# Side-chain replacements in an antibody Fv against a bacterial dehydratase

The target is a putative bacterial pterin-4-alpha-carbinolamine dehydratase.

Target sequence: MAALLSDIEIQRMLGKISGWSRKGDTITKTFQFKDFLSAIDFVGGVSGVAEKANHHPDIDIRYNKVTFTLSTHSESGITQKDLDMAAQIDHVLETQPPV

Starting Fv, numbered sequentially along each chain: VH: EVQLVESGGGLVQPGGSLRLSCAASGFTLGSHEMNWVRQAPGKGLEWVGEIRQLLGKITTHYAESVKGRFTISRDDSKNSLYLQMNSLKTEDTAVYYCARLWGVIDIEDNKPLGEGPWGQGTTVTVSS VL: DIVMTQTPLSLSVTPGQPASISCKSSQSLVNEGGDNSLNWVLQKPGQSPQRLIYEASNRDSGVPDRFSGSGSGTDFTLKISRVEAEDVGVYYCMQDLDLPTFGQGTKLEIK

Predicted complex (target, then binder):
Amino acid sequence: MAALLSDIEIQRMLGKISGWSRKGDTITKTFQFKDFLSAIDFVGGVSGVAEKANHHPDIDIRYNKVTFTLSTHSESGITQKDLDMAAQIDHVLETQPPV
Amino acid sequence: EVQLVESGGGLVQPGGSLRLSCAASGFTLGSHEMNWVRQAPGKGLEWVGEIRQLLGKITTHYAESVKGRFTISRDDSKNSLYLQMNSLKTEDTAVYYCARLWGVIDIEDNKPLGEGPWGQGTTVTVSS
Amino acid sequence: DIVMTQTPLSLSVTPGQPASISCKSSQSLVNEGGDNSLNWVLQKPGQSPQRLIYEASNRDSGVPDRFSGSGSGTDFTLKISRVEAEDVGVYYCMQDLDLPTFGQGTKLEIK
């Protein structure tokens, strides 16, 4: 069970990660890739991590740009699950694709 | 620290073969697009070819000047790339660099993530 | 292939003076996302190349703000507002819209 984070807690946690910003009850980040296939490959990597964590971002893909939006709908706001997923999404860039 | 180190250059006769290696450290090859770029003596930079692995698929592309003679490969267990050069010509004489030419961009910071590096280069001389 | 043409091929500049390098492509470098796929690369004497500018106008990390890129489509410019001794080397424009190609290079020297 994840508890809602306070505004101060969210601010501190966002200061520890790069490029994620708060928009109301969500946090969001946009990545730009070289081309569409690179963007899709990245989304594939994130989908595996999200499924394993049973916590899924909203994903918007515009050619080579991918925007992730995170919130905890059952709590109507931002929880530690959202911040943990944000860090895991950032980490996918360092993971080798499956053979 | 992110590094690329080329090796395997040397002197070879026209028609010969040579294999260059590029060892990556500080990052994994992963889905990065990796490139070979060369520089002939007194000349500018010339792109040679690329290799990518995306969605489980390896693709390669080559400059017309080397197509059919050069082959790029990778060995993920050694985090390394290779350039196999066959049927070498005198115009293939150059310093050969491996490079990561493009990185992911974090739009909000307008800042490349994982761009570069270029290696230090390895010299190939093709002459009688 | 996309042909990249640089002018001038050589510059000799007094320290503290500005420098300007032009790069023209044989076709538009605007990609499907609306960005210009044009890079500027510097090779200092005895060193490996390194990128200075990506997407026509964005400086890479650690690149001094006296370097600026501009242009769109087929016409691009690199400017150095005040040339310093450490700026000597060969400057290349490079497109990565398609299979990468480089301009001929512009050698910058201090006079």

All structures here are predicted, and every verdict on binding is computed from their interfaces rather than measured.

## CDR-H2 and the target helix

The first mutant carries heavy E50T in CDR-H2, where Glu50 only grazes target Lys34. In the predictions, the replacement appears to be neutral. Thr50 makes no lasting contact, suggesting that the glutamate's charge contributes little. The starting design remains the template, the best design so far and the basis for the next mutant.

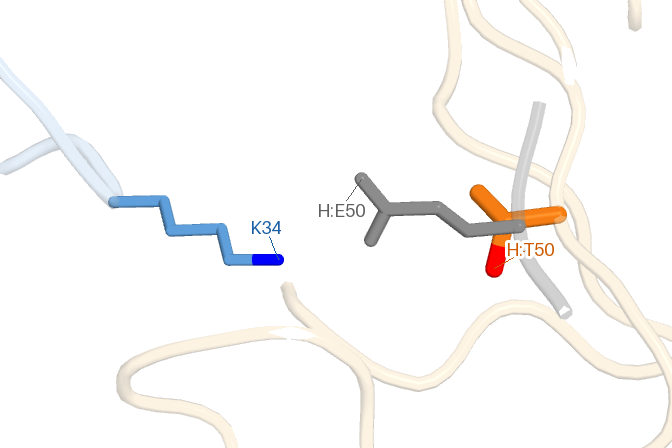
Heavy E50T beside target Lys34, with the old side chain gray, the new one orange and the target blue. The close-ups each come from a single predicted structure, whose polar contacts are dashed; the discussion ignores those that don't recur across predictions.

Heavy L55F changes a leucine that rests against target Ile40 and Asp41 and hydrogen-bonds to Asp41 through its backbone. It is expected to raise affinity. Phe55 keeps those contacts and also reaches target Leu37, although light Asp35 loses a hydrogen bond to target Gln32. The ring probably covers more of the nonpolar patch formed by Leu37 and Ile40, about one helical turn apart. This mutant becomes the template.

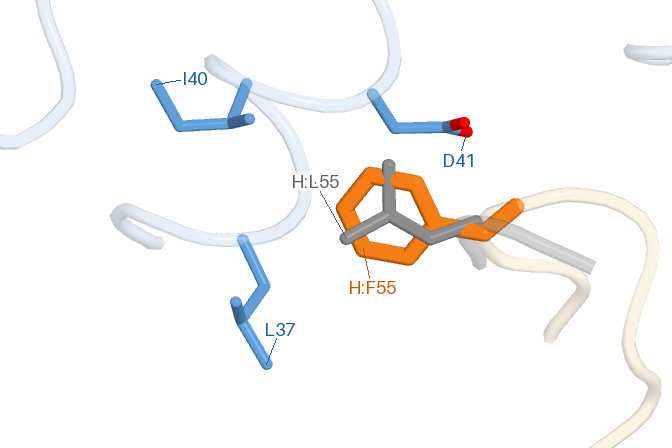
Heavy L55F with target Leu37, Ile40 and Asp41.

Heavy F55R puts arginine in place of the ring lying across those three residues. Here, predicted binding gets worse. Arg55 retains the backbone hydrogen bond but none of the packing, and forms no salt bridge with target Asp41. A flexible, charged side chain seems ill suited to this patch, and Phe55 stays.

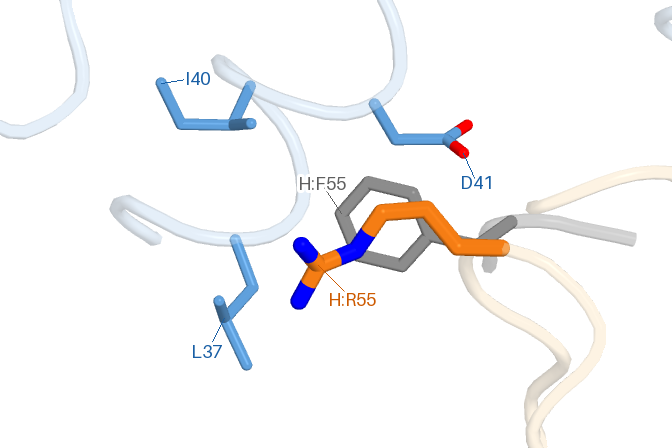
Heavy F55R with target Leu37, Ile40 and Asp41.

Heavy F55L/light S37L returns leucine to the same patch and replaces a CDR-L1 serine that has no stable target contact. As modelled, the pair appears to compromise binding, and it is dropped. Light Leu37 stays off the target, while heavy Leu55 misses target Leu37. Given the earlier comparison of leucine and phenylalanine, losing the ring is the likely cause.

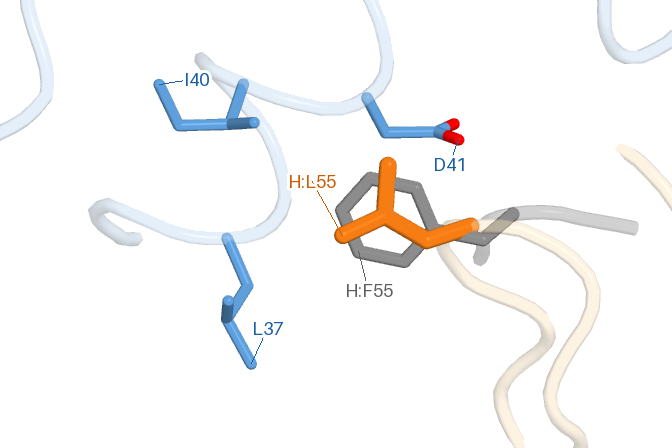
Heavy F55L with target Leu37, Ile40 and Asp41.

## The target's strand, Tyr63 loop and helix

Heavy Q53K/I107L alters two loops. In CDR-H2, Gln53 brushes target Asp41, Gln96 and Pro97; in CDR-H3, Ile107 shares a backbone hydrogen bond with target Thr30 and lies against Thr30, Gln32 and Lys65. The pair is expected to leave affinity intact and is not kept. Leu107 reproduces the isoleucine's contacts, as a similar aliphatic residue might, and Lys53 only skims target Asp41, apparently gaining little from the opposite charge.

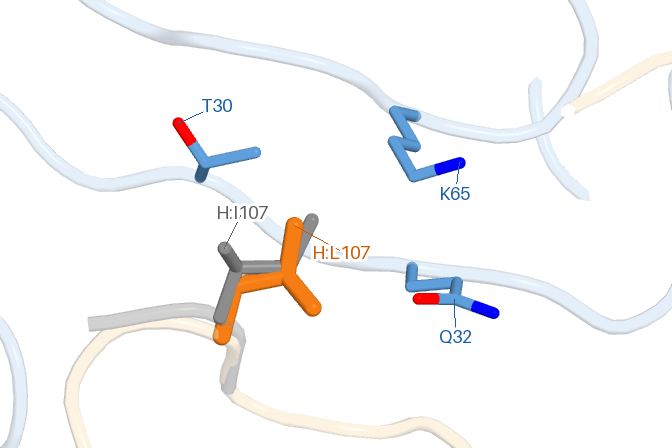
Heavy I107L with target Thr30, Gln32 and Lys65.

Light N31H replaces a CDR-L1 asparagine that leans on target Tyr63. With this replacement, computed binding stays where it was. His31 meets the same tyrosine, so either polar side chain seems to serve, and the template is unchanged.

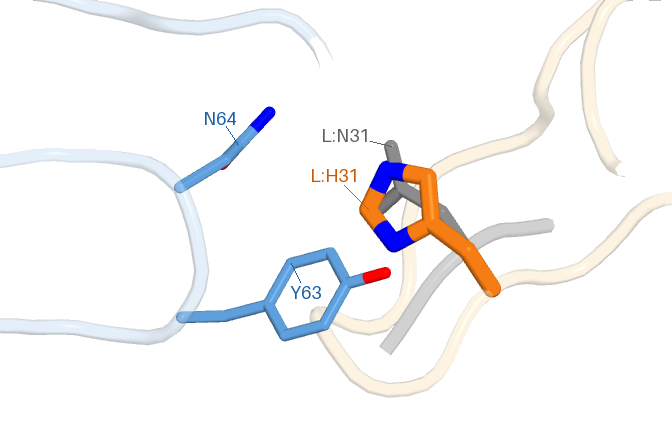
Light N31H with target Tyr63 and Asn64.

Heavy Q53L/F55W changes both the loosely engaged Gln53 and the ring covering target Leu37, Ile40 and Asp41. By prediction, the pair appears to weaken binding, so it is set aside. Leu53 has no persistent contact, and Trp55 keeps Ile40 and Asp41 but loses Leu37. The larger indole may fit the patch less well, though the two replacements cannot be judged separately.

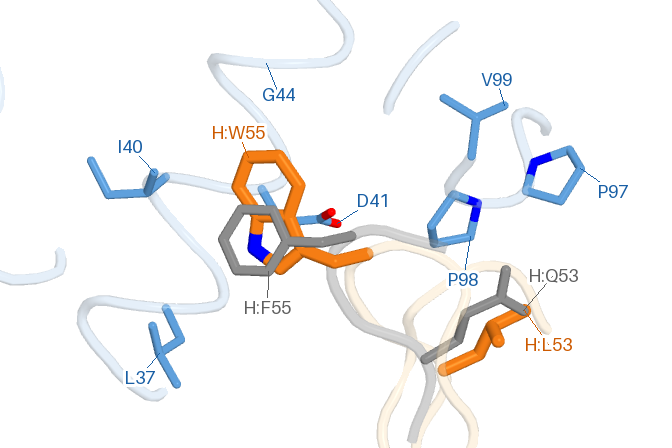
Heavy Q53L/F55W with target Leu37, Ile40, Asp41, Gly44, Pro97, Pro98 and Val99.

Heavy F55Y/light D35N adds a hydroxyl to that same ring and neutralizes a CDR-L1 aspartate that forms a salt bridge with target Lys65. The combination is expected to lower affinity and is not carried forward. The modelled complex is too uncertain for its contacts to be read. Burying a hydroxyl or giving up the charge pair could each be costly, but both explanations are conjecture.

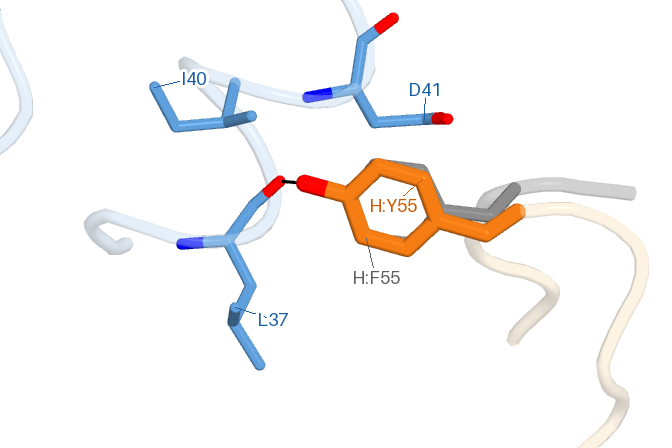
Heavy F55Y with target Leu37, Ile40 and Asp41.

## CDR-H3 beside target Lys29

Heavy D106V replaces an aspartate that forms a salt bridge with target Lys29 in the starting design, but in the template only brushes target Ser18, Gly19, Lys29 and Thr30. When it comes to this mutant, predicted binding gets better. Val106 settles against Lys29; elsewhere, light Asp35 regains its hydrogen bond to target Gln32 and light Asn31 loses its packing with target Tyr63. Lysine has a long hydrocarbon stem, and valine may cover it without the cost of stripping water from a poorly paired carboxylate. This mutant becomes the template.

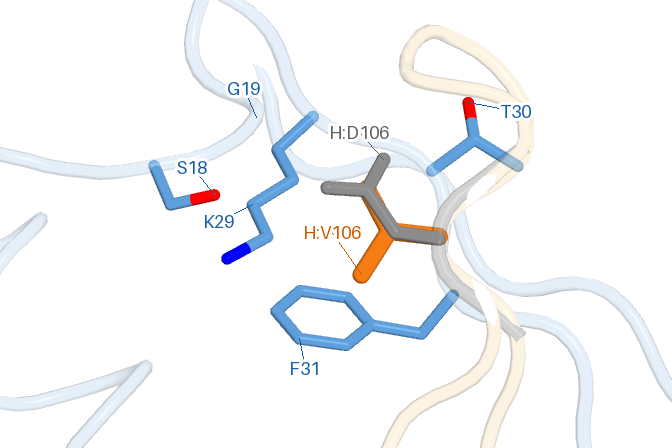
Heavy D106V with target Ser18, Gly19, Lys29, Thr30 and Phe31.

## CDR-H1 and the target's C-terminal end

Heavy T28D introduces a charge where Thr28 makes glancing contact with target Glu94. In the models, it appears to be neutral. Asp28 only skirts target Glu94 and Thr95, probably too loosely for the like charges to matter.

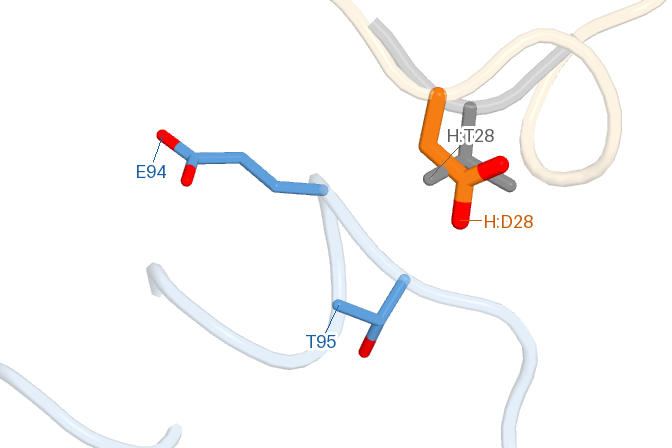
Heavy T28D with target Glu94 and Thr95.

Heavy T28N swaps the same threonine near target Glu94 for an amide. Affinity is expected to hold steady. Asn28 lightly touches target Gln96, trading one marginal contact for another.

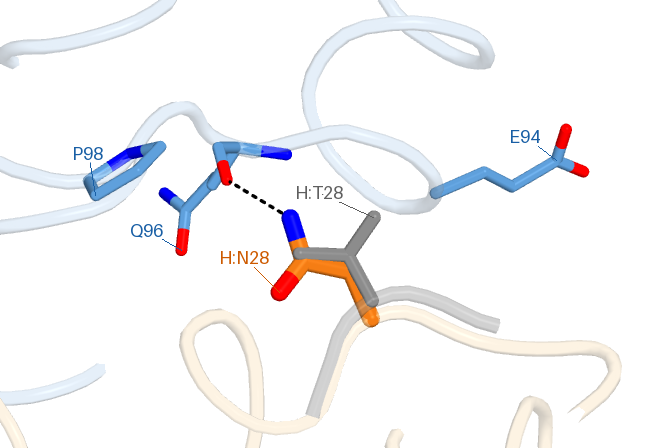
Heavy T28N with target Glu94, Gln96 and Pro98.

Heavy T28H places an imidazole ring at that site. Predicted binding stays where it was. His28 just reaches target Thr95. Three different side chains with similar outcomes suggest a peripheral position, and the template keeps Thr28.

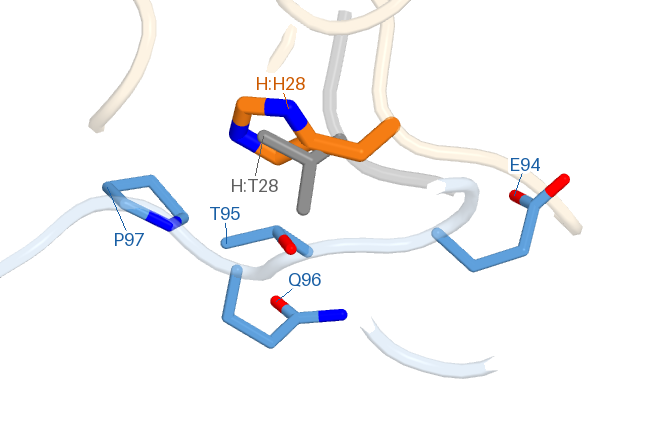
Heavy T28H with target Glu94, Thr95, Gln96 and Pro97.

## CDR-L1 and the heavy-chain loops

Heavy G116L/light D35E replaces a CDR-H3 glycine with no regular target contact and lengthens the aspartate that bonds to target Gln32 and Lys65. In the predictions, the pair appears to boost binding greatly. Light Glu35 keeps the Lys65 salt bridge, now packs against Gln32 and hydrogen-bonds to target Asn64, while the backbone of light Gly33 gains a hydrogen bond to Lys65. Glutamate's extra methylene plausibly lets the acid reach farther into this site. Heavy Leu116 stays clear of the target but could influence the shape of CDR-H3, so neither replacement can take sole credit. Both enter the template.

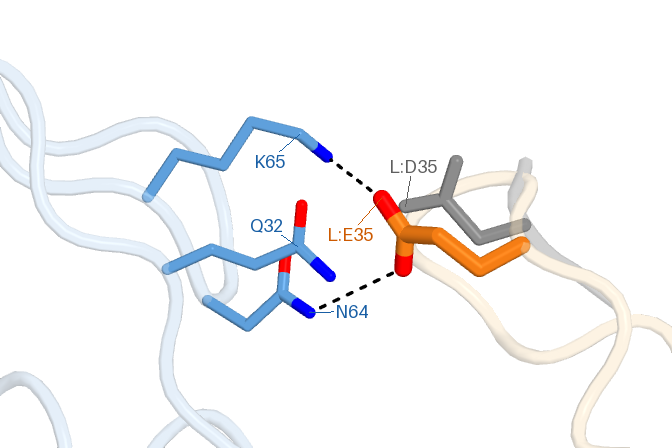
Light D35E with target Gln32, Asn64 and Lys65.

Heavy V106Q exchanges the valine resting on target Lys29 for a longer, polar residue. It is expected to lower affinity. Yet Gln106 hydrogen-bonds to target Ser18 and Lys29 and packs against both, as well as Gly19, so the contacts do not explain the loss. Perhaps the new bonds fail to repay the amide's lost hydration. Val106 stays.

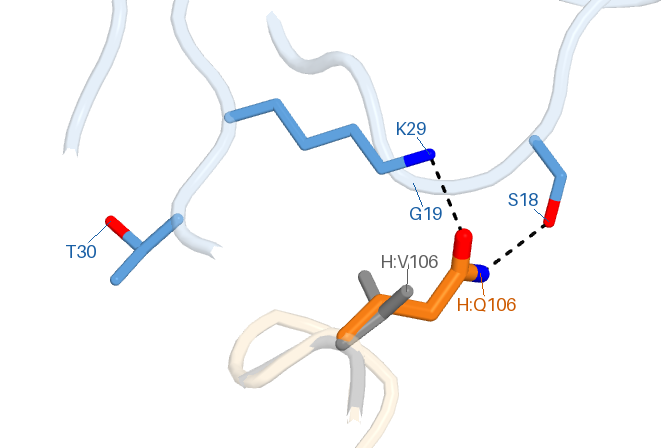
Heavy V106Q with target Ser18, Gly19, Lys29 and Thr30.

Heavy F55H puts a smaller, polar ring where phenylalanine spans target Leu37, Ile40 and Asp41. In this case, modelled binding gets worse. His55 adds a hydrogen bond to Asp41 but lets go of Leu37, which suggests that nonpolar coverage is worth more here. The template retains Phe55.

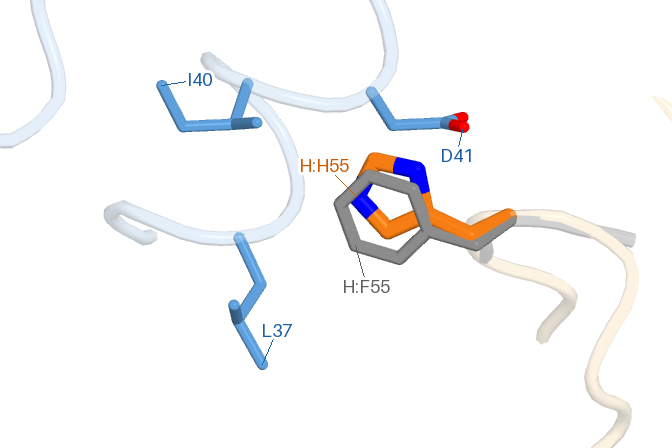
Heavy F55H with target Leu37, Ile40 and Asp41.

Light G33A adds a methyl group to the glycine whose backbone bonds to target Lys65. As computed, it appears to be neutral and is not adopted. Ala33 loses that bond but sits against target Tyr63, and light Glu35 switches from packing against target Gln32 to hydrogen-bonding with it. These exchanges may roughly cancel.

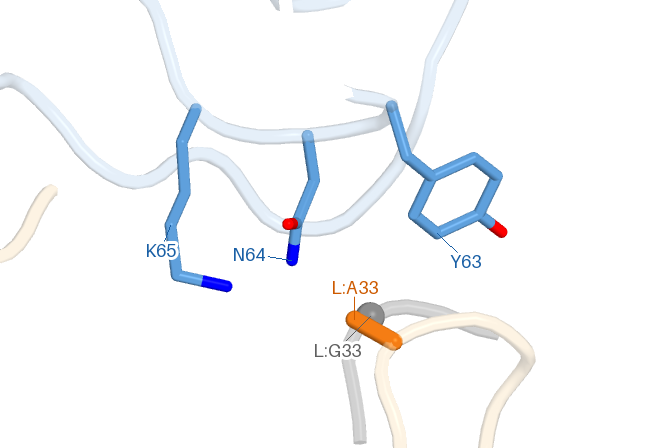
Light G33A with target Tyr63, Asn64 and Lys65.

## The whole interface

The best design carries heavy L55F/D106V/G116L and light D35E. It is predicted to bind far better than the starting Fv, and its interface is modelled with confidence.

Final Fv: VH: EVQLVESGGGLVQPGGSLRLSCAASGFTLGSHEMNWVRQAPGKGLEWVGEIRQLFGKITTHYAESVKGRFTISRDDSKNSLYLQMNSLKTEDTAVYYCARLWGVIVIEDNKPLGELPWGQGTTVTVSS VL: DIVMTQTPLSLSVTPGQPASISCKSSQSLVNEGGENSLNWVLQKPGQSPQRLIYEASNRDSGVPDRFSGSGSGTDFTLKISRVEAEDVGVYYCMQDLDLPTFGQGTKLEIK

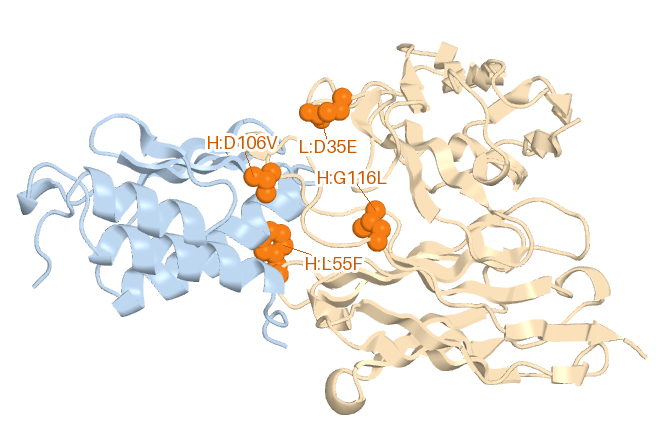
The final complex, with the target pale blue, the binder pale orange and side chains that differ from the start as orange spheres.

At the target helix, the predictions favor phenylalanine at heavy 55, covering target Leu37 and Ile40. Leucine, arginine, histidine and tryptophan all miss Leu37. Nearby, heavy Leu54 adds packing, while heavy Glu33 and Arg52 pair with target Lys34 and Asp35, although these positions are untested.

Along the target strand, the models place heavy Ile105 and Ile107 in backbone hydrogen bonds with target Gln32 and Thr30, with heavy Trp102 and Val104 against target Phe33. They prefer small, nonpolar valine at heavy 106 to aspartate or glutamine. At light 35 they favor glutamate, reaching target Asn64 and Lys65, at least alongside heavy Leu116.

Replacements at heavy 28 and 50 and light 31 and 33 make little predicted difference. Overall, the predictions favor well-fitted nonpolar side chains at heavy 55 and 106, and argue against trading them for polar or charged ones, even when extra hydrogen bonds are on offer.